# Mutating a minibinder against a Halobellus ArsR family transcriptional regulator

Target, an ArsR family transcriptional regulator from Halobellus: MNERLSVSSFDEQLTAISNLERRRLLLALLNATRNGGLPLDAGAIESDIDERRRRIQLTHVHLPKLVSGGYVDQPRKGSPDRQRLLVTDGPRFDEIRPLLELLEANRGLLPEDWK

Starting binder: MSEYEKELKEKKKLLKEYSKNAKELKKKIDDGEPKKEKKEKKRLIKILSKILKNKLKVVKKEMKEEKKS

Here is the predicted structure of the unmutated complex.
């Protein structure tokens, strides 16, 4: 059941969470998988960035990266002009779940600009 | 062996594997990433190393206490 975690797979996980918007999305997905909130509107997640700019970044940069890595699925392709950017956990989400849980459990050790 | 002890052993194994991988990544230079995300990844490795050290201490203490029961 448990696959060995290679350095390159771990590196992929760290890369996925090395951006604030991707980190917030993945942590929101973690909560949604537990509490039955899937599919999740990625556009509704709290952010300090202007809403239009954030939706462009999600559509063209962050969601493609997370989908390509297998951590997120988009059942329907999104665009910045759509009202909802619906996502679910992807086929590799369970690989990154323990790391996300570790970070969530240790929020007090995280810098303020990481929350 | 109890289910709780099995969970502690699996958690310890995962934390040790994360620690091994974090040490290995500290030694690497990754020229293919944007400079900003490379800096954030280095910060993440530092923070994660501190978290892992603390969690391993807690898990080891819990395993020791469970054996006394």
């Amino acid at each position: 059941m448990n696959e060995r975690l290679s350095v390159s797979s771990f590196d992929e996980q760290l890369t996925a969470i090395s951006n604030l918007e991707r980190r917030r999305l993945l942590l929101a997905l973690l909560n949604a998988t537990r509490n039955g909130g899937l599919p999740l509107d990625a556009g509704a997640i709290e952010s300090d960035i202007d809403e239009r700019r954030r939706r462009i970044q999600l559509t063209h940069v962050h969601l493609p990266k997370l989908v390509s890595g297998g951590y997120v699925d988009q059942p329907r392709k999104g665009s910045p002009d759509r009202q909802r950017l619906l996502v679910t956990d992807g086929p590799r989400f369970d690989e990154i779940r323990p790391l996300l849980e570790l970070l969530e459990a240790n929020r007090g050790l995280l810098p303020e600009d990481w929350k | 062996m109890s289910e709780y002890e099995k969970e502690l052993k699996e958690k310890k194994k995962l934390l040790k594997e994360y620690s091994k991988n974090a040490k290995e990544l500290k030694k690497k230079i990754d020229d293919g990433e944007p400079k900003k995300e490379k800096k954030e990844k280095k910060r993440l490795i530092k923070i994660l190393s501190k978290i892992l050290k603390n969690k391993l201490k807690v898990v080891k203490k819990e395993m020791k206490e469970e054996k006394k029961s």

All structures and outcomes here are computed predictions, and no binding was measured.

Design 1. E24D+L44M+I51V leaves the modelled interface about as good as that of the starting binder, which remains the working design. D24 still touches target V7, and V51 keeps isoleucine's contacts with target L102, N106 and L109. M44 holds on to target I17 and W114 but loses target L14. Each mutation preserves the side chain's chemical character, which may be why so little changes.

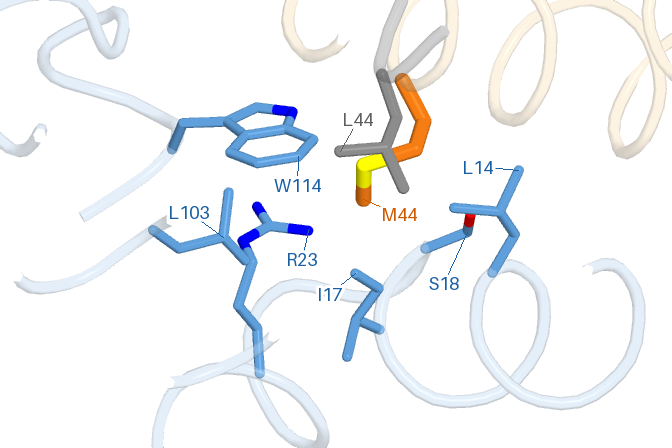
L44M near target L14, I17 and W114, with the old side chain in gray, the new one in orange and target residues in blue. These views use one predicted model apiece and draw its polar contacts as dashes; some don't hold up in repeat predictions, and the text doesn't count them.

Design 2. With L25M+K41Q, the modelled interaction gets much weaker, and the pair is dropped. In the binder's first helix, M25 trades target V7 for target L14. In the second, uncharged Q41 keeps a hydrogen bond to target T15 but loses lysine's salt bridge to target D11. Binder N21 also lets go of target L5 and V7. The lost charge pair is a plausible cause, though neither mutation is tested alone.

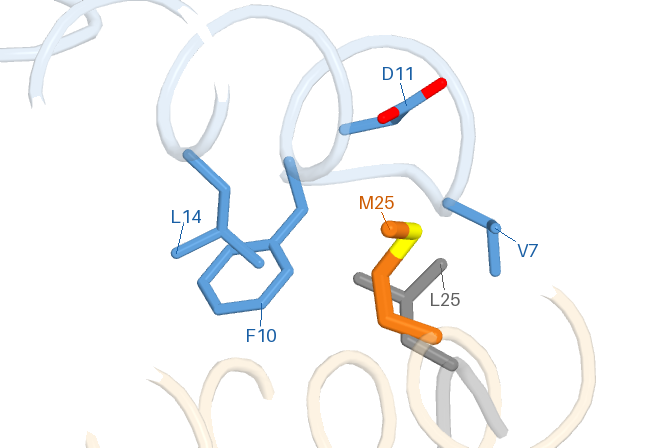
L25M with target V7, F10, D11 and L14.

Design 3. K55S improves the modelled interface and becomes the working design. The long lysine in the second helix lay against target L102, whereas serine hydrogen-bonds to target N106. Binder L48 also gains contact with target L14. A small polar side chain probably suits this spot because it can pair with the asparagine without placing a charge beside a leucine.

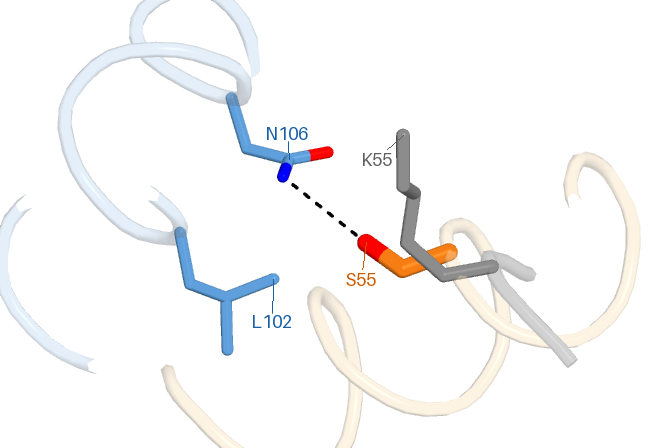
K55S with target L102 and N106.

Design 4. I51S makes the modelled interaction weaker and is not kept. Isoleucine, in the second helix, rests on target L102, N106 and L109. Serine no longer reaches target L109, and binder L15 and Y18 both lose target L102. A small hydroxyl-bearing side chain is likely a poor cover for this leucine-rich surface.

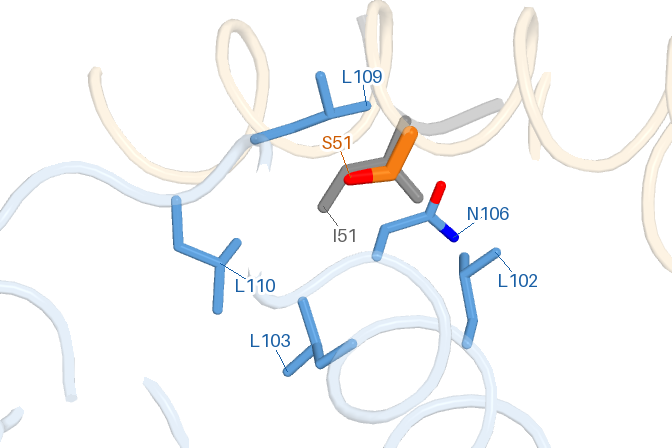
I51S with target L102, N106 and L109.

Design 5. E17D makes no appreciable difference to the modelled interface, so the working design stands. Glutamate in the first helix only grazes target R4 and L5, and the shorter aspartate sits against target L5. Binder L48 loses its contact with target L14 at no evident cost, a reminder that individual contacts can come and go without changing the outcome.

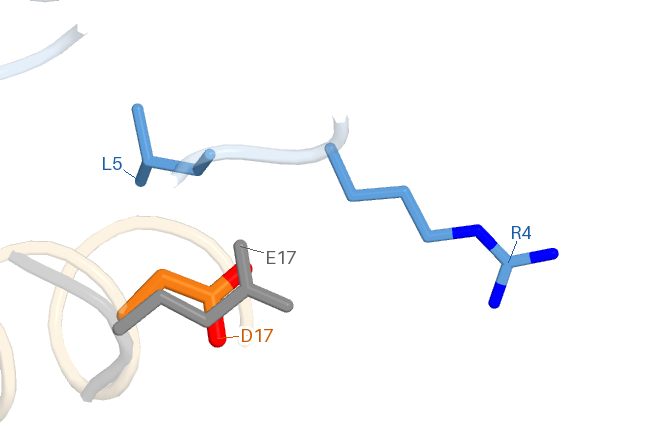
E17D with target R4 and L5.

Design 6. Under I47V+I51Q, the modelled interface deteriorates sharply, and both mutations are discarded. V47 keeps target P111 but falls short of target W114. Q51 retains isoleucine's partners, adds target L103 and hydrogen-bonds to the backbone of target N106, while binder L15 and Y18 again lose target L102. Extra contacts may not repay the cost of burying an amide among leucines, although the shortened side chain at 47 could also contribute.

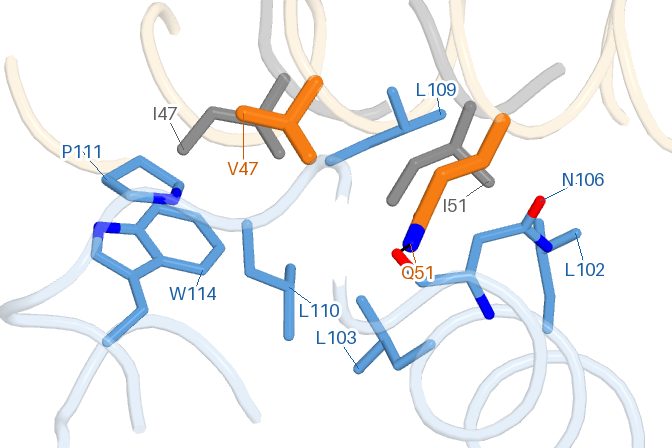
I47V+I51Q with target L102, L103, N106, L109, P111 and W114.

Design 7. N21W+E40Q+S55W gives a weaker modelled interaction, and the working design is unchanged. W21 spreads over target L5, S6, V7 and F10 but gives up asparagine's hydrogen bond to the backbone of target L5. W55 similarly replaces the hydrogen bond to target N106 with packing against it and target L102. Q40, like the glutamate, only brushes target S18. Exchanging well-placed hydrogen bonds for bulk may explain the decline.

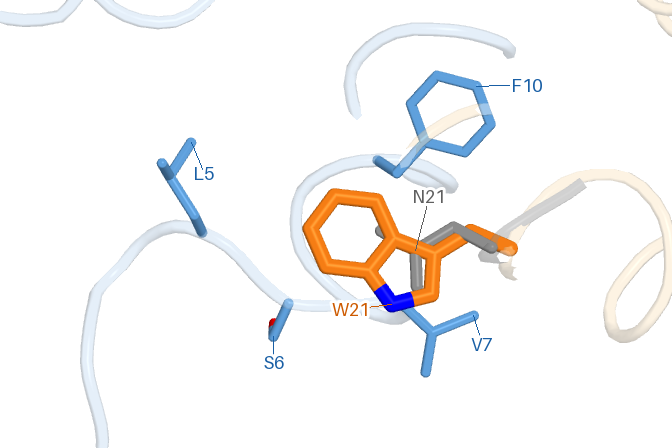
N21W with target L5, S6, V7 and F10.

Design 8. With Y18L+K41M+L52F, the modelled interface deteriorates, so the set is dropped. Binder Y18 spans target L5, F10, P98, L99 and L102 and hydrogen-bonds to the backbone of target L99; leucine retains only target L5 and F10. F52 extends from target L102 to F10 and L99, covering some of the vacated surface. M41 touches target L14 but forfeits the salt bridge to target D11 and the hydrogen bond to target T15. Losses at either 18 or 41 could be responsible.

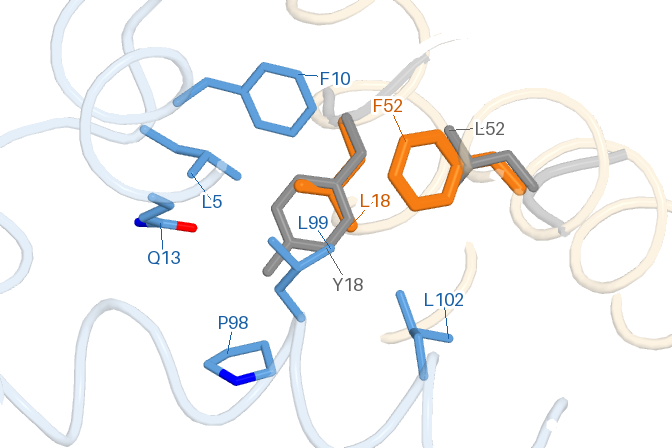
Y18L+L52F with target L5, F10, P98, L99 and L102.

Design 9. I51N makes the modelled interaction far weaker and is not carried forward. Asparagine stays beside target N106 and L109 but loses target L102, as does binder Y18. A new salt bridge from binder E40 to target R23 does not make up the difference. Since asparagine is close to isoleucine in size, this result and the serine one suggest that position 51 needs nonpolar character.

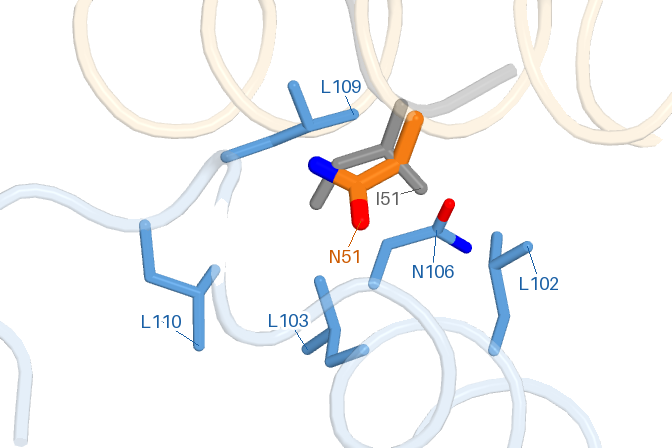
I51N with target L102, N106 and L109.

Design 10. N21H+E24F+K50L leaves the modelled interface essentially level, and the working design stays. Unlike tryptophan, H21 preserves the hydrogen bond to the backbone of target L5 while packing along target L5, S6, V7 and F10. F24 touches target V7, as glutamate did. K50 only skimmed target L109, and L50 has no lasting contact. Extra hydrophobic surface at these apparently peripheral positions seems to buy little.

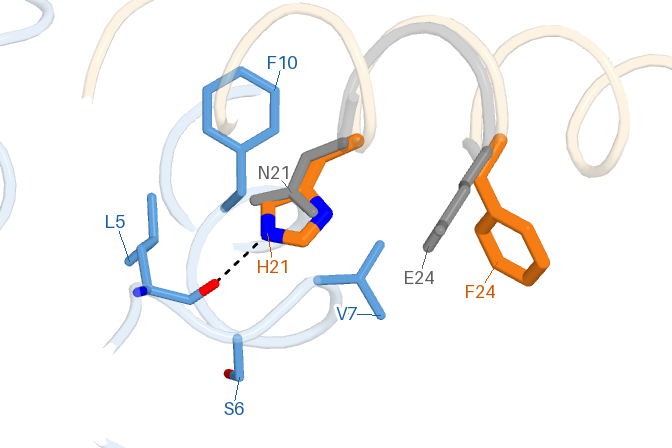
N21H+E24F with target L5, S6, V7 and F10.

Design 11. L15P+N54H causes the modelled interface to deteriorate severely, and the pair is discarded. Binder L15 lay against target L102, but proline makes no persistent contact with the target. H54 touches target L109, just as asparagine did. Proline is the likelier culprit, since it lacks the backbone NH that a helix needs and could distort the first helix, but the two effects are not separated.

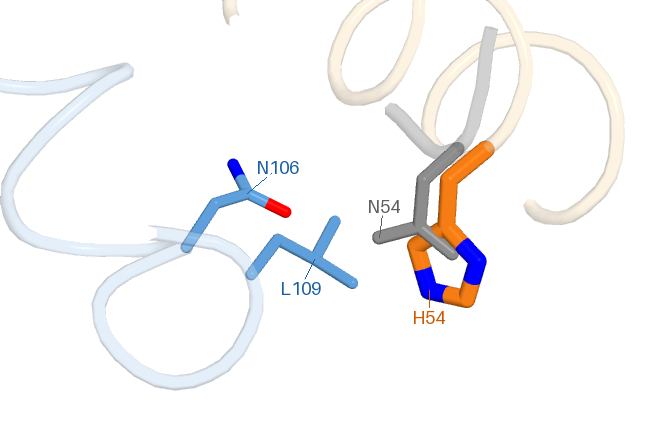
N54H with target N106 and L109.

Design 12. E17Q+E37D+L48I makes the modelled interaction stronger, and this becomes the working design. Q17 settles against target L5, which glutamate only grazed. Loop position 37 has no stable target contact before or after, and I48 touches target L14 and L99 as leucine did. Binder N21 gains a hydrogen bond to the backbone of target S6, while binder Y18 loses its bond to target L99. These modest shifts do not clearly explain the gain or single out a mutation.

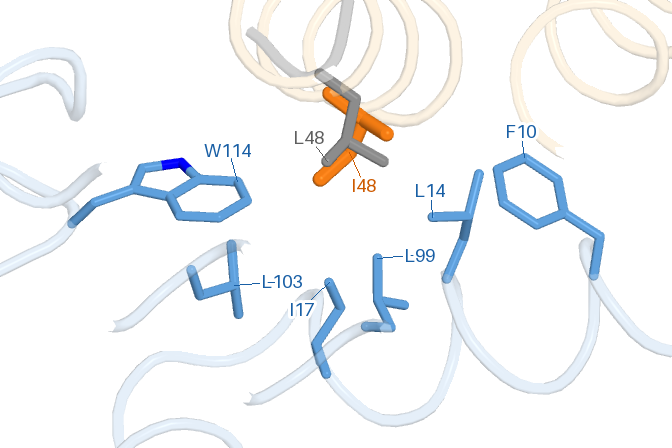
L48I with target F10, L14, L99 and W114.

Design 13. I51V, now on its own, neither strengthens nor weakens the modelled interaction noticeably, so the working design keeps isoleucine. Both side chains contact target L102 and N106, and binder I48 picks up target W114. Valine is smaller but still branched and nonpolar, which probably explains why it is tolerated where serine and asparagine are not.

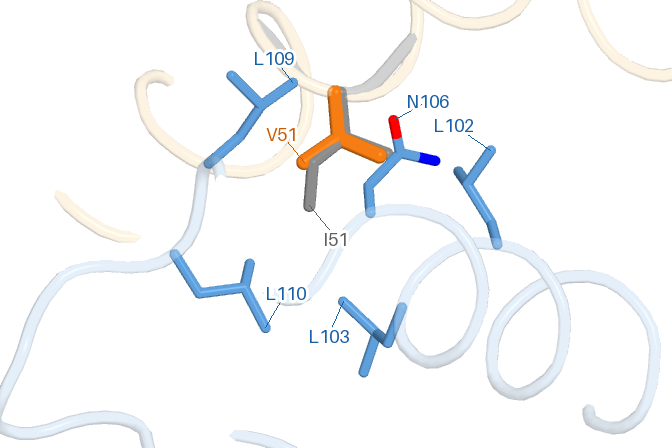
I51V with target L102 and N106.

Design 14. With L25H+R43Q+N54Q, the modelled interface deteriorates greatly, and none of the three is kept. H25 hydrogen-bonds to target D11 and touches target L14 but leaves target V7. Q43 loses arginine's salt bridge to target D113, and Q54 loses the hydrogen bond that asparagine now makes to target N106. The salt bridge to target D11 also passes from binder K41 to binder K28. With so much disturbed, the blame cannot be assigned to one mutation.

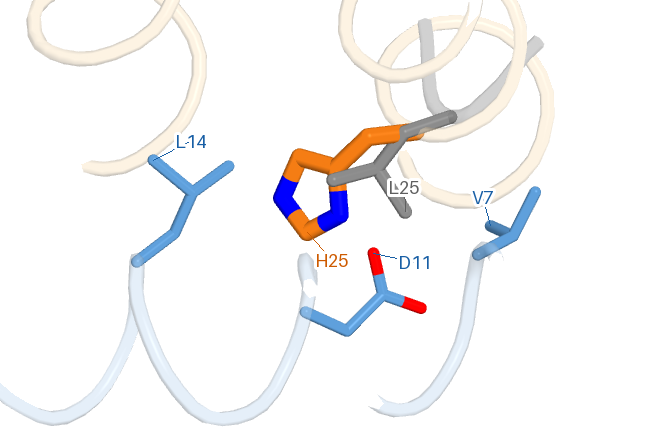
L25H with target V7, D11 and L14.

Design 15. Y18H+L44W+S55L yields a much weaker modelled interaction and is set aside. H18 hardly reaches target F10, where tyrosine covered target F10, P98, L99 and L102. W44 gains target R23 and P111 but loses target L14, and L55 swaps the hydrogen bond to target N106 for contact with target L102. As in designs 7 and 8, the decline accompanies replacement of binder S55 or Y18, though always alongside other mutations.

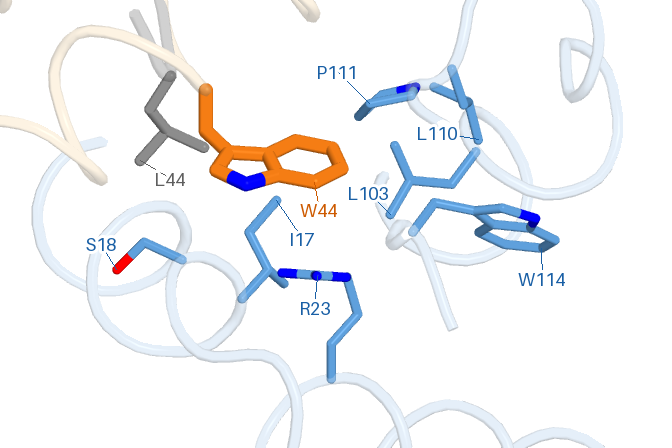
L44W with target I17, S18, R23, P111 and W114.

Design 16. After L25S, the modelled interface deteriorates, and the working design retains leucine. Serine hydrogen-bonds to target D11 but abandons target V7; elsewhere, binder I48 loses target L14 and binder N54 loses its bond to target N106. Methionine and histidine at 25 also left target V7, so reaching that valine appears to matter more than gaining a hydrogen bond.

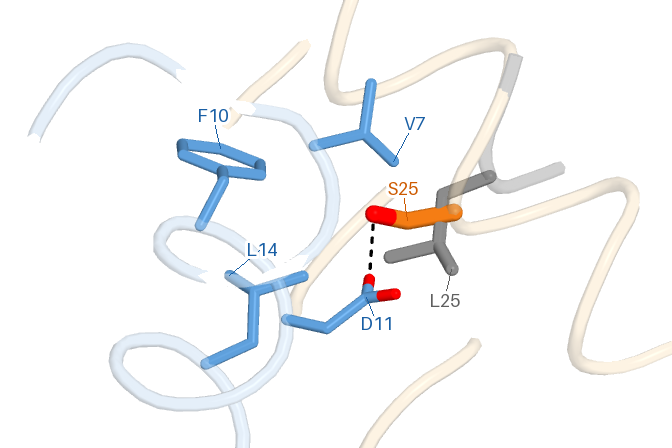
L25S with target V7, F10, D11 and L14.

Design 17. E40Q+K41R improves the modelled interface and is adopted as the working design. R41 keeps the salt bridge to target D11, though not the hydrogen bond to target T15. Q40 lightly touches target S18, where glutamate had no consistent contact. The contacts alone do not explain the gain. Arginine's broad charged group may pair better with aspartate, or removing a negative charge may help near acidic target D113.

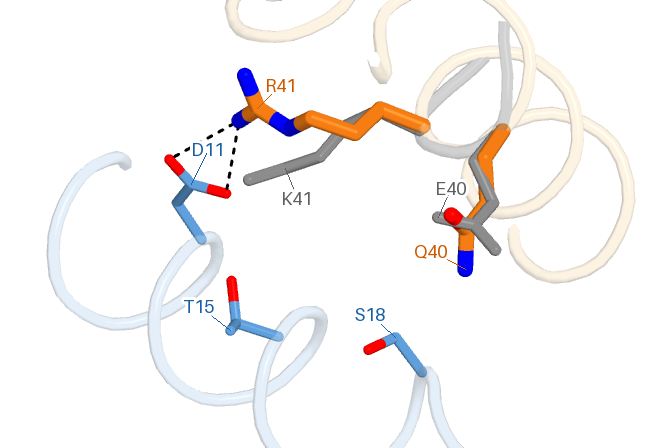
E40Q+K41R with target D11, T15 and S18.

Design 18. I51V in this new background leaves the modelled interaction about as strong as before, and isoleucine stays. Valine keeps target L102 and N106 but does not reach target L103, which isoleucine now touches. That extra reach seems dispensable as long as the side chain remains nonpolar.

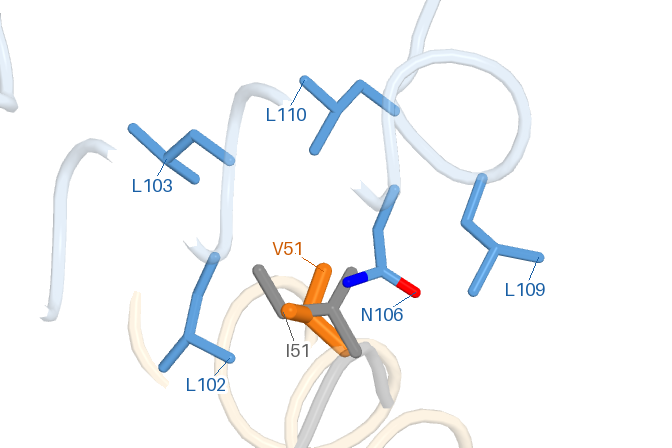
I51V with target L102, L103 and N106.

The best design overall is design 17, which carries E17Q+E37D+E40Q+K41R+L48I+K55S. Its modelled interface is much improved over the start and is predicted with confidence.

Final binder: MSEYEKELKEKKKLLKQYSKNAKELKKKIDDGEPKKDKKQRKRLIKIISKILKNSLKVVKKEMKEEKKS

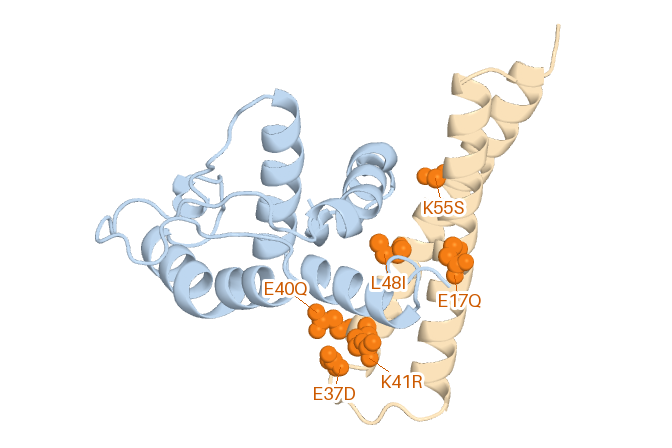
The whole final complex, with the target in pale blue, the binder in pale orange and side chains that differ from the start as orange spheres.

For this target, the predictions favor two helices that cover a hydrophobic surface and make polar contacts around it. The clearest preferences come from single mutations: isoleucine or valine at binder 51 against target L102 and N106, leucine at binder 25 against target V7, and serine at binder 55 to hydrogen-bond with target N106.

Support for the other positions comes from combined mutations and contacts, so it is less certain. The predictions favor tyrosine at binder 18 over target F10 and P98, leucine at binder 15 against target L102, and medium-sized nonpolar side chains at binder 44, 47 and 48 around target L14, P111 and W114. They also favor positive charges at binder 41 and 43, facing target D11 and D113, asparagine or histidine at binder 21 to bond with the backbone of target L5, and asparagine at binder 54 beside target N106. Binder 24 and 50 appear permissive.

The predictions argue against polar side chains at binder 25 or 51, even ones that add a hydrogen bond. More tentatively, they argue against neutralizing binder 41 or 43, shrinking binder Y18, placing large hydrophobic side chains at binder 55, and putting proline in the first helix.